The target is the thiamine biosynthesis protein ThiS from Methanobrevibacter arboriphilus.

Target sequence (residues cited without a prefix): MSFTLIFENKKEDKELTEEICVQDVLNDLDVSIESTVVKKNGEIVEEEAIIKEGDEVQIIQIVYGG

Starting antibody Fv (heavy chain H: and light chain L:, each numbered sequentially): VH: QVQLVQSGAEVKKPGASVKVSCKASGYTFTHHAINWVRQAPGQGLEWMGLIRIHYDTINYAQKLQGRVTMTTDTSTSTAYMELRSLRSDDTAVYYCARSNYPRILDYWGQGTLVTVSS VL: DIQMTQSPSSLSASVGDRVTITCKASQNIHYYLGWYQQKPGKAPKRLIYSASKLDSGVPSRFSGSGSGTEFTLTISNLQPEDFATYYCQQGYHSSLTFGQGTKLEIK

The predicted pose of the binder on its target:
Amino acid sequence: MSFTLIFENKKEDKELTEEICVQDVLNDLDVSIESTVVKKNGEIVEEEAIIKEGDEVQIIQIVYGG
Amino acid sequence: QVQLVQSGAEVKKPGASVKVSCKASGYTFTHHAINWVRQAPGQGLEWMGLIRIHYDTINYAQKLQGRVTMTTDTSTSTAYMELRSLRSDDTAVYYCARSNYPRILDYWGQGTLVTVSS
Amino acid sequence: DIQMTQSPSSLSASVGDRVTITCKASQNIHYYLGWYQQKPGKAPKRLIYSASKLDSGVPSRFSGSGSGTEFTLTISNLQPEDFATYYCQQGYHSSLTFGQGTKLEIK
Repeated sequence: MSFTLIFENKKEDKELTEEICVQDVLNDLDVSIESTVVKKNGEIVEEEAIIKEGDEVQIIQIVYGG
Repeated sequence: QVQLVQSGAEVKKPGASVKVSCKASGYTFTHHAINWVRQAPGQGLEWMGLIRIHYDTINYAQKLQGRVTMTTDTSTSTAYMELRSLRSDDTAVYYCARSNYPRILDYWGQGTLVTVSS
Repeated sequence: DIQMTQSPSSLSASVGDRVTITCKASQNIHYYLGWYQQKPGKAPKRLIYSASKLDSGVPSRFSGSGSGTEFTLTISNLQPEDFATYYCQQGYHSSLTFGQGTKLEIK
């Protein structure tokens, strides 16, 4: 099982061995929900959204002043 | 079968450097961060840092910032940890360990004893 | 850094006992907590992740609970192979930290 992760203009297939949520991915990448917009299959989602096999998860960092 | 195999024991003098290797197999090397953890004799576990291989980003433990360098060679699925300016209190077993969501270390290498003595 | 404080530092127990080890975080770590077992001369082995989820192959007599700042590891029906040192570890902060360890000895 896998899902597609798009972060910092890199696309990768991530192994999905169990149910995880968007927050788990953000934690792993050391990015905060307050500084990102997350799209799952093209739709904006919150950190509790569940990631399933075949999902495409795109994490877009919001850059403020820097 | 996920496996992390580390390089052998080292004996060093104070002021020298040591570089420990960790060869991964049984999974896609770039999909998981590699952490380094050390344990002084009779003491607890101390996290040294991690490297996210796909993104080439690193978090170092603050106490070791400036003395430690973590690198990888993706062609050989090998992670490296170099500790410089060794002191006697750097004597420890050094572990590599893979993290998975949510950054809890799921597979560990067998450990590498580094002894620093004059 | 987030401080992880385990209690007790050591305890003695008998086969068949139920023991509880506590881990406190200096700030909220939500559920990003793991428990490890380590025997002398061996690498740590993960038991619990996400505070309460049992790792594959770990006996059901091990259980974890808690969230936020306070967590427990419970070992029911203690077996001879369970005498080891146990560590908690937080995975919430960008710098990971371990508790100081709890040595579980046979009485």

All structures and effects described here come from computation, not from experiment.

## Variant 1: H:Y101E and L:Y49Q

For H:Y101E with L:Y49Q, the predicted verdict is a greatly impaired binder. In the starting design, which remains the reference, H:Y101 of CDR-H3 lies against target residues K14, I20, D24, V25 and D28, while framework residue L:Y49 hydrogen-bonds to E18. The variant cannot be placed reliably, so its contacts are unknown. Glutamate probably suits neither the hydrophobic I20 and V25 nor the two aspartates.

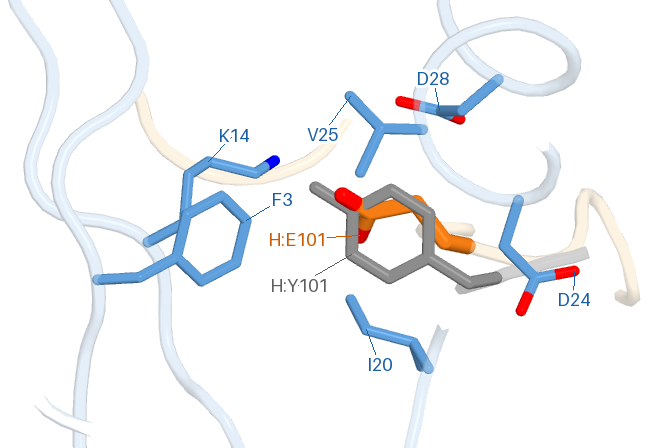
H:Y101E, with the old side chain in gray, the new in orange, and target residues including I20, V25 and D28 in blue. Each close-up shows one of several predicted models, with close polar atoms joined by dashes; the discussion ignores those that don't recur across predictions.

## Variant 2: H:Y55N and H:Y101G

Set against the reference, H:Y55N with H:Y101G shows far inferior predicted binding. H:Y55 of CDR-H2 normally rests on F7, K10 and L29 and hydrogen-bonds to E12. Again no reliable binding position emerges, plausibly because removing two aromatic rings strips the packing from two patches at once.

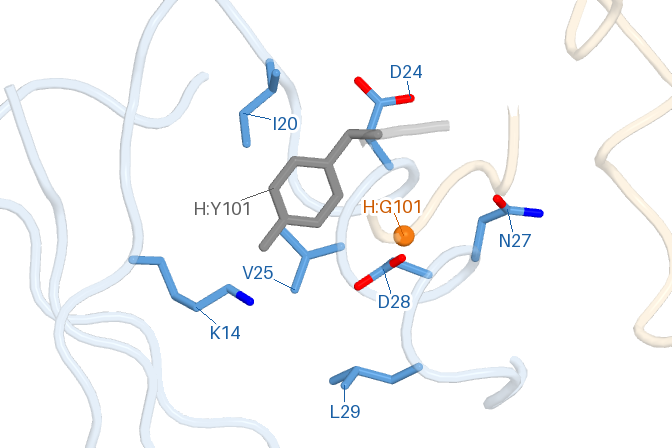
H:Y101G, laid onto the reference pose, with target residues K14, I20, D24, V25 and D28.

## Variant 3: H:H31N and H:Y101I

With H:H31N and H:Y101I, the modelled grip on the target is tighter than before. In CDR-H1, H:N31 keeps the main-chain hydrogen bond to K14 and adds a bond to the backbone of D13. H:I101 covers I20, D24, V25 and D28, bringing an aliphatic surface to two aliphatic residues.

Elsewhere, H:H32 hydrogen-bonds to E15 and salt bridges join H:R98 to E15 and H:R52 to D30, although L:G91 loses its bond to N27. Both changes enter the reference, their separate contributions unresolved.

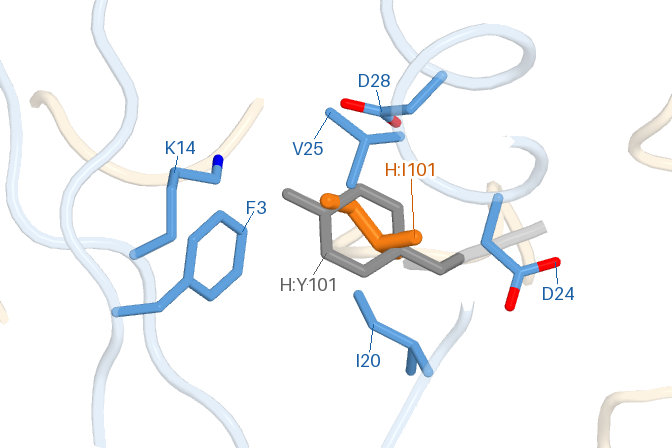
H:Y101I among target residues F3, K14, I20, D24, V25 and D28.

## Variant 4: H:I101Y and L:Y92H

Incorporating H:I101Y and L:Y92H is expected to reduce affinity. The restored tyrosine reaches F3 and K14 but leaves D24. In CDR-L3, L:H92 only grazes N27, where L:Y92 makes a main-chain hydrogen bond. Both H:R52 and H:N59 also release D30, and either change could be responsible.

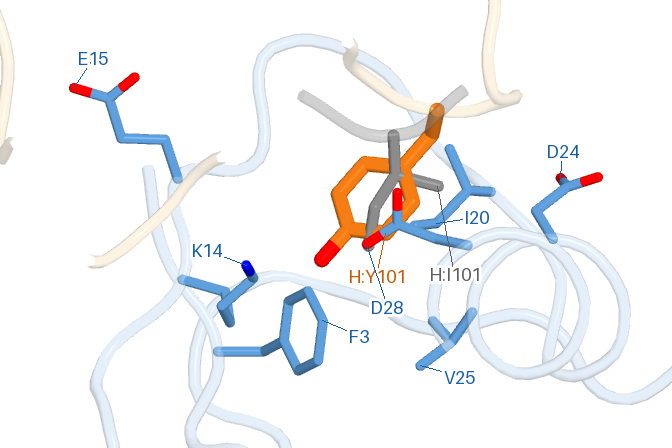
H:I101Y with target residues including F3, K14, I20 and D24.

## Variant 5: L:Y32G

The computed verdict on L:Y32G is a severely impaired binder. This CDR-L1 tyrosine hydrogen-bonds to D24 and lies against D24 and N27, whereas glycine holds no lasting contact. The neighbouring L:Y31 also loses D24, and two salt bridges to D30 disappear. The ring therefore appears to support the interface beyond its own contacts.

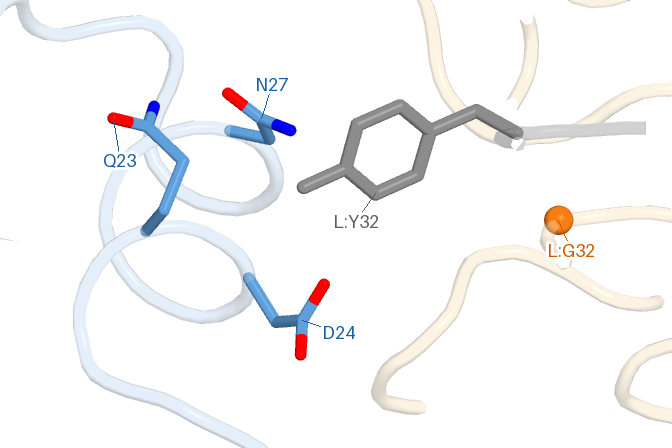
L:Y32G beside target residues Q23, D24 and N27.

## Variant 6: H:H32F and H:N100D

Compared with the reference, H:H32F with H:N100D is inferior in predicted binding. H:D100 of CDR-H3 turns a glancing contact with K14 into a salt bridge, but the phenylalanine in CDR-H1 cannot reproduce histidine's hydrogen bond to E15. Salt bridges to E15 and D30 also vanish, and these losses seem to outweigh the new ion pair.

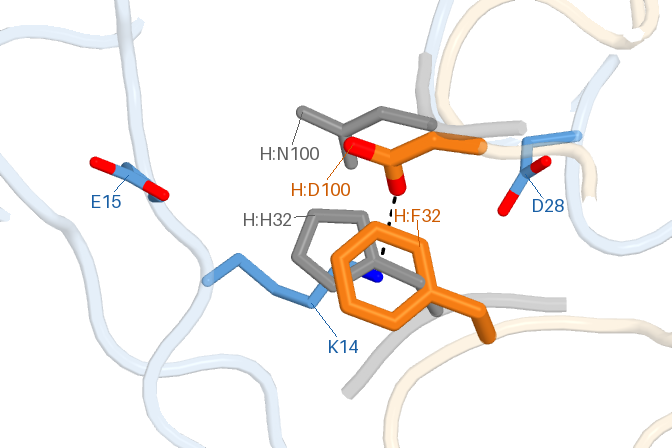
H:N100D and H:H32F with target residues K14, E15 and D28.

## Variant 7: H:H54D and L:Y32S

The H:H54D and L:Y32S variant has a much looser predicted grip. In CDR-H2, H:D54 trades histidine's contacts with K10 and E12 for a salt bridge to K14, while L:S32 bonds to N27 instead of D24. The antibody shifts, detaching H:N31 and bringing H:D106 near the like-charged E18. Given the result for L:Y32G, the missing ring is probably part of the cause.

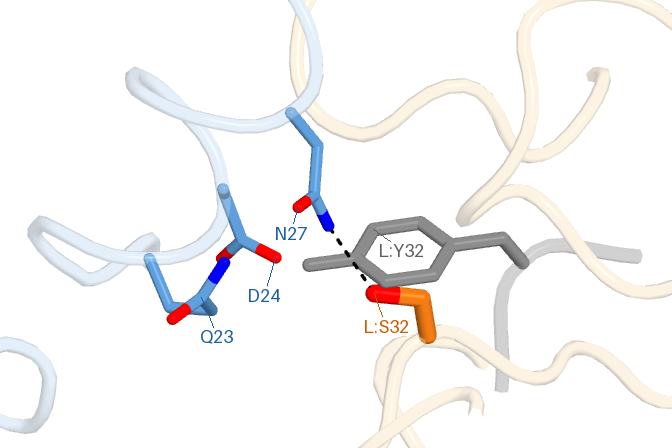
L:Y32S near target residues Q23, D24 and N27.

## Variant 8: H:I101L

Introducing H:I101L is predicted to reduce affinity sharply. Leucine keeps D28 but gives up I20, D24 and V25, and both H:H32 and H:R98 let go of E15. Since the two side chains are isomers of similar hydrophobicity, shape is the likely cause: leucine branches farther from the backbone and seems to fit this patch poorly.

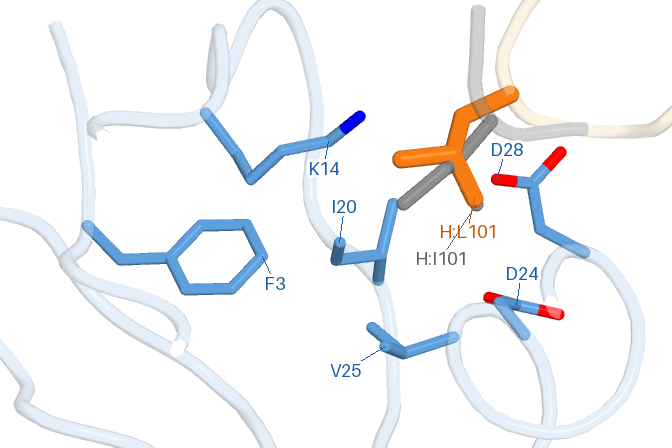
H:I101L with target residues including I20, D24, V25 and D28.

## Variant 9: H:R52Q

For H:R52Q, the modelled verdict is an impaired binder. Glutamine preserves this CDR-H2 position's hydrogen bond to the D28 backbone, but loses the packing against L29 and the salt bridge to D30. H:N59 releases D30 as well. Arginine's reach and positive charge apparently suit this acidic stretch better.

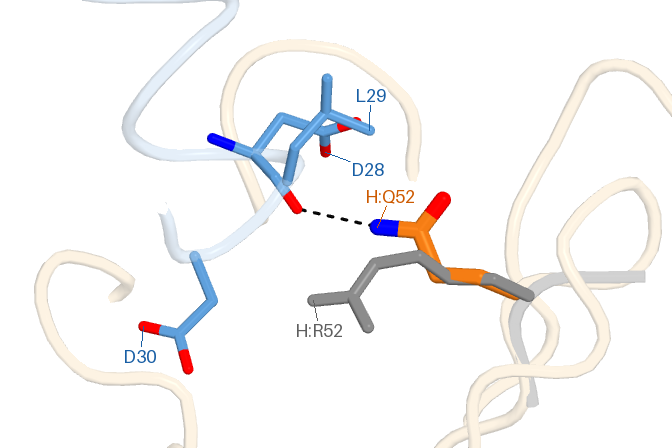
H:R52Q beside target residues D28, L29 and D30.

## Variant 10: H:H54M

When H:H54M is set against the reference, its computed binding is superior. Methionine still lies against K10 and E12, and the adjacent H:Y55 gains contact with E8. A flexible, nonpolar side chain may fit the methylene groups of K10 and E12 better than a rigid ring does. The main-chain hydrogen bond to K10 and the bond from H:H32 to E15 are lost, so the contacts explain the gain only in part. H:H54M joins the reference.

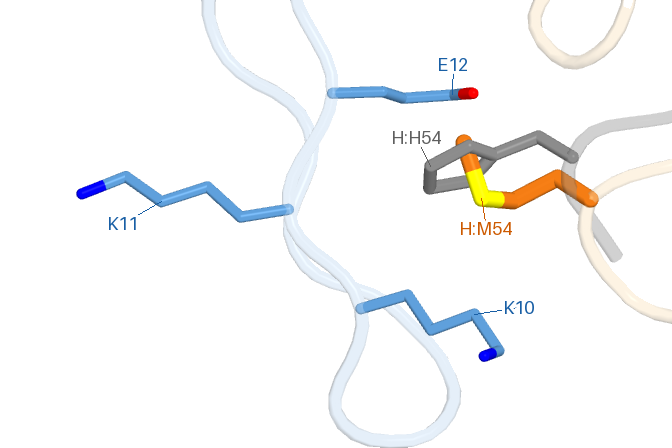
H:H54M alongside target residues K10, K11 and E12.

## Variant 11: H:Y55W and L:Y49R

With H:Y55W and L:Y49R, the predicted grip is about as tight as before. Tryptophan retains F7, K10 and L29 and reaches L5, but loses E8 and the hydrogen bond to E12. L:R49 converts a marginal contact with E18 into a salt bridge. Gains and losses may cancel, and neither change is carried forward.

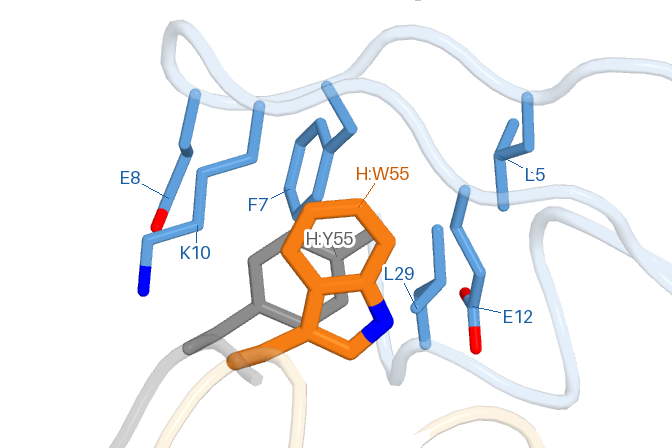
H:Y55W among target residues L5, F7, E8, K10, E12 and L29.

## Variant 12: H:Y55N and L:Y32S

Incorporating H:Y55N and L:Y32S is expected to lower affinity greatly. Asparagine finds no stable contact on the patch around F7 and L29, and serine merely brushes D24. H:N31 also loses its hydrogen bonds. Small polar side chains seem unable to span the gaps that the tyrosines fill.

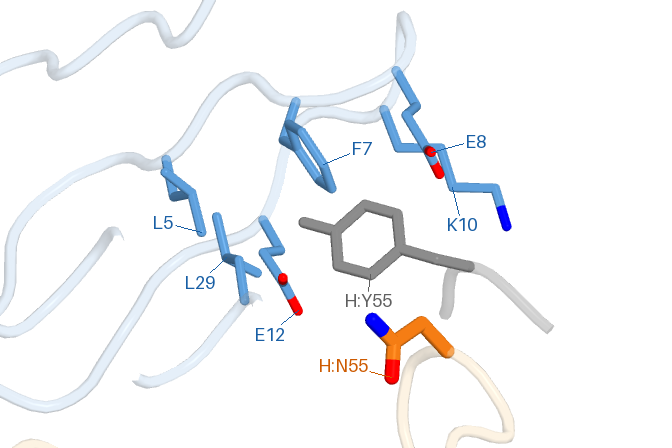
H:Y55N with target residues including F7, K10, E12 and L29.

## Variant 13: H:I101D and L:Y49G

The predicted verdict on H:I101D with L:Y49G is a heavily impaired binder. In the current reference, H:I101 contacts F3, K14, I20, D24, V25 and D28. Aspartate keeps only D28, whose charge repels its own. L:G49 forfeits just faint contacts with T17 and E18, so the heavy-chain change is the likelier cause.

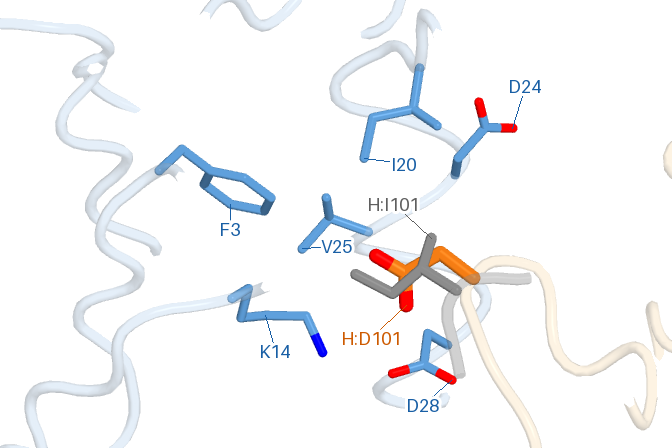
H:I101D among target residues F3, K14, I20, D24, V25 and D28.

## Variant 14: H:R52W and H:Y55E

Against the reference, H:R52W with H:Y55E shows far inferior modelled binding. Tryptophan loses the bond to the D28 backbone and scarcely meets the target. H:E55 leaves F7 and L29 and pairs with K14, but also sits close to the negative E12. The antibody shifts and H:D106 approaches E18, so charge repulsion probably compounds the lost packing.

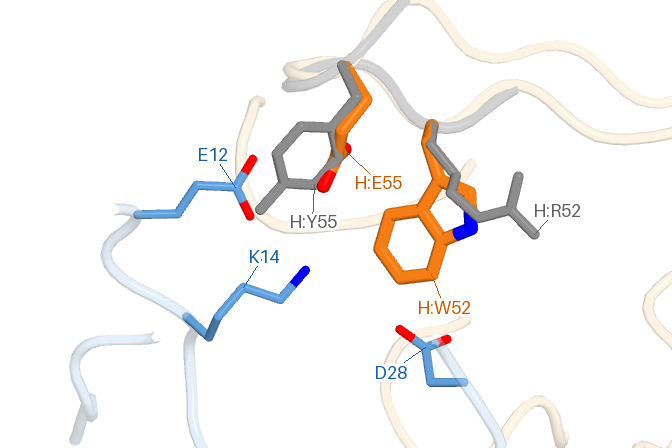
H:Y55E and H:R52W, with the old binder laid onto the new pose, near target residues E12, K14 and D28.

## Variant 15: L:Y31T

The computed grip of the L:Y31T variant is neither clearly tighter nor clearly looser. Threonine gives up this CDR-L1 tyrosine's hydrogen bond and packing with D24 and makes no steady contact in return. Those interactions appear dispensable, perhaps because L:Y32 still holds D24. The reference keeps its tyrosine.

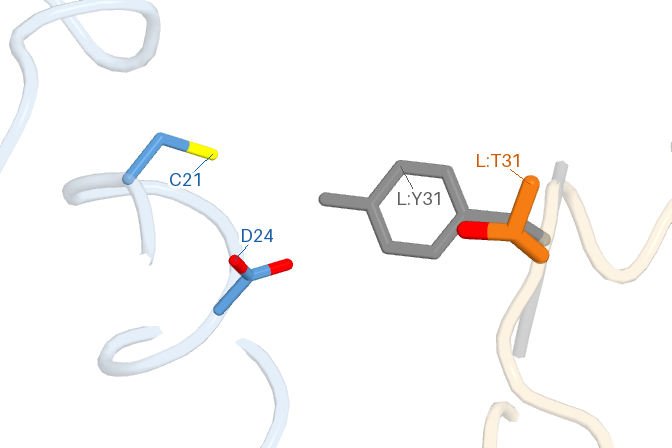
L:Y31T beside target residues C21 and D24.

## Variant 16: H:P102I

Introducing H:P102I is predicted to leave affinity essentially unaltered. The CDR-H3 proline has no persistent target contact, whereas isoleucine reaches D24, and L:S50 gains a hydrogen bond to E18. However, H:I101 loses D28, which may offset those gains. The change is not retained.

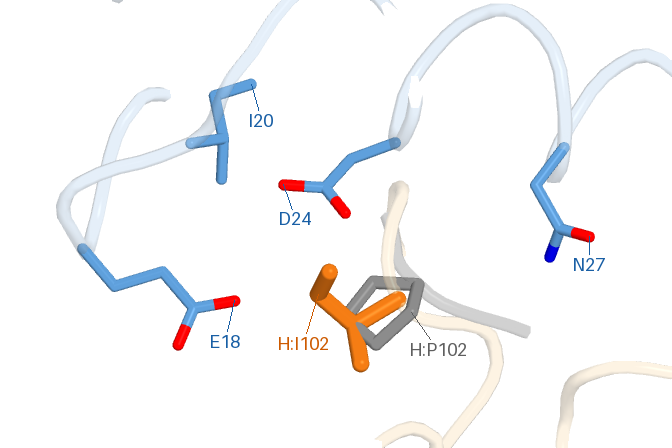
H:P102I with target residues E18, I20, D24 and N27.

## Variant 17: L:G91Y

For L:G91Y, the predicted verdict is an impaired binder. The main-chain hydrogen bond from this CDR-L3 position to N27, present again in the reference, survives, but the ring adds no target contact. Although H:P102 now meets D24, packing is lost between L:Y32 and D24, H:R103 and D28, and H:Y55 and E8. The added bulk may displace neighbouring side chains.

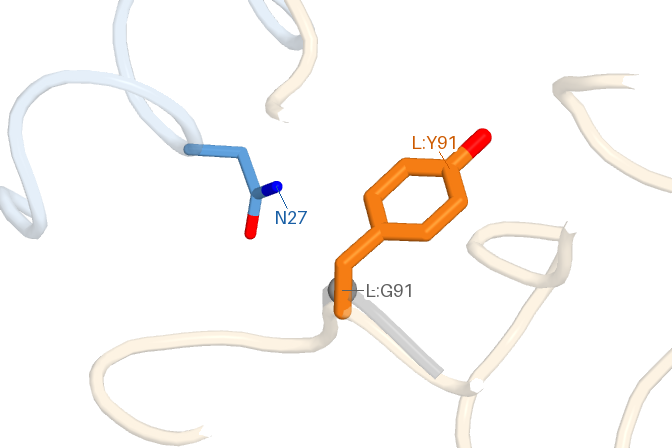
L:G91Y next to target residue N27.

## The resulting design

The best design is variant 10, which carries H:H31N, H:H54M and H:Y101I. It is predicted to bind far better than the starting antibody, with moderate confidence in the modelled interface.

Final sequence: VH: QVQLVQSGAEVKKPGASVKVSCKASGYTFTNHAINWVRQAPGQGLEWMGLIRIMYDTINYAQKLQGRVTMTTDTSTSTAYMELRSLRSDDTAVYYCARSNIPRILDYWGQGTLVTVSS VL: DIQMTQSPSSLSASVGDRVTITCKASQNIHYYLGWYQQKPGKAPKRLIYSASKLDSGVPSRFSGSGSGTEFTLTISNLQPEDFATYYCQQGYHSSLTFGQGTKLEIK

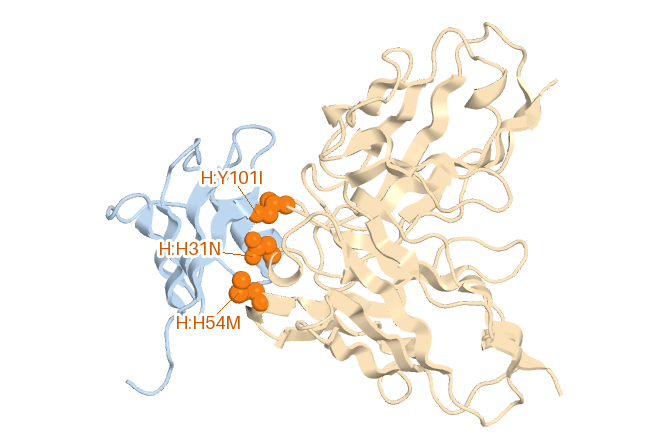
The final complex, with the target in pale blue, the binder in pale orange and the changed side chains as orange spheres.

## What the target asks of a binder

The predictions favor a closely fitting hydrophobic side chain at H:101, over I20 and V25. Isoleucine serves best among those tried, and even leucine is a poor substitute. They also favor tyrosine at L:32 against D24 and N27, arginine at H:52 beside D28 and L29, and methionine at H:54 along K10 and E12. An aromatic ring at H:55, over F7 and L29, and asparagine at H:31 look useful too, though that evidence comes only from paired changes. Around these positions, H:R98 and L:K53 pair with E15 and E18, while H:R103 and the CDR-L3 backbone hydrogen-bond to N27.

L:31 and H:102 tolerate the replacements tried. The predictions disfavor shrinking L:Y32 or H:Y55, putting a bulky ring at L:91, and adding carboxylates against this acidic surface. Every variant with a new aspartate or glutamate, always alongside a second change, has weaker predicted binding, even when it gains a salt bridge to K14.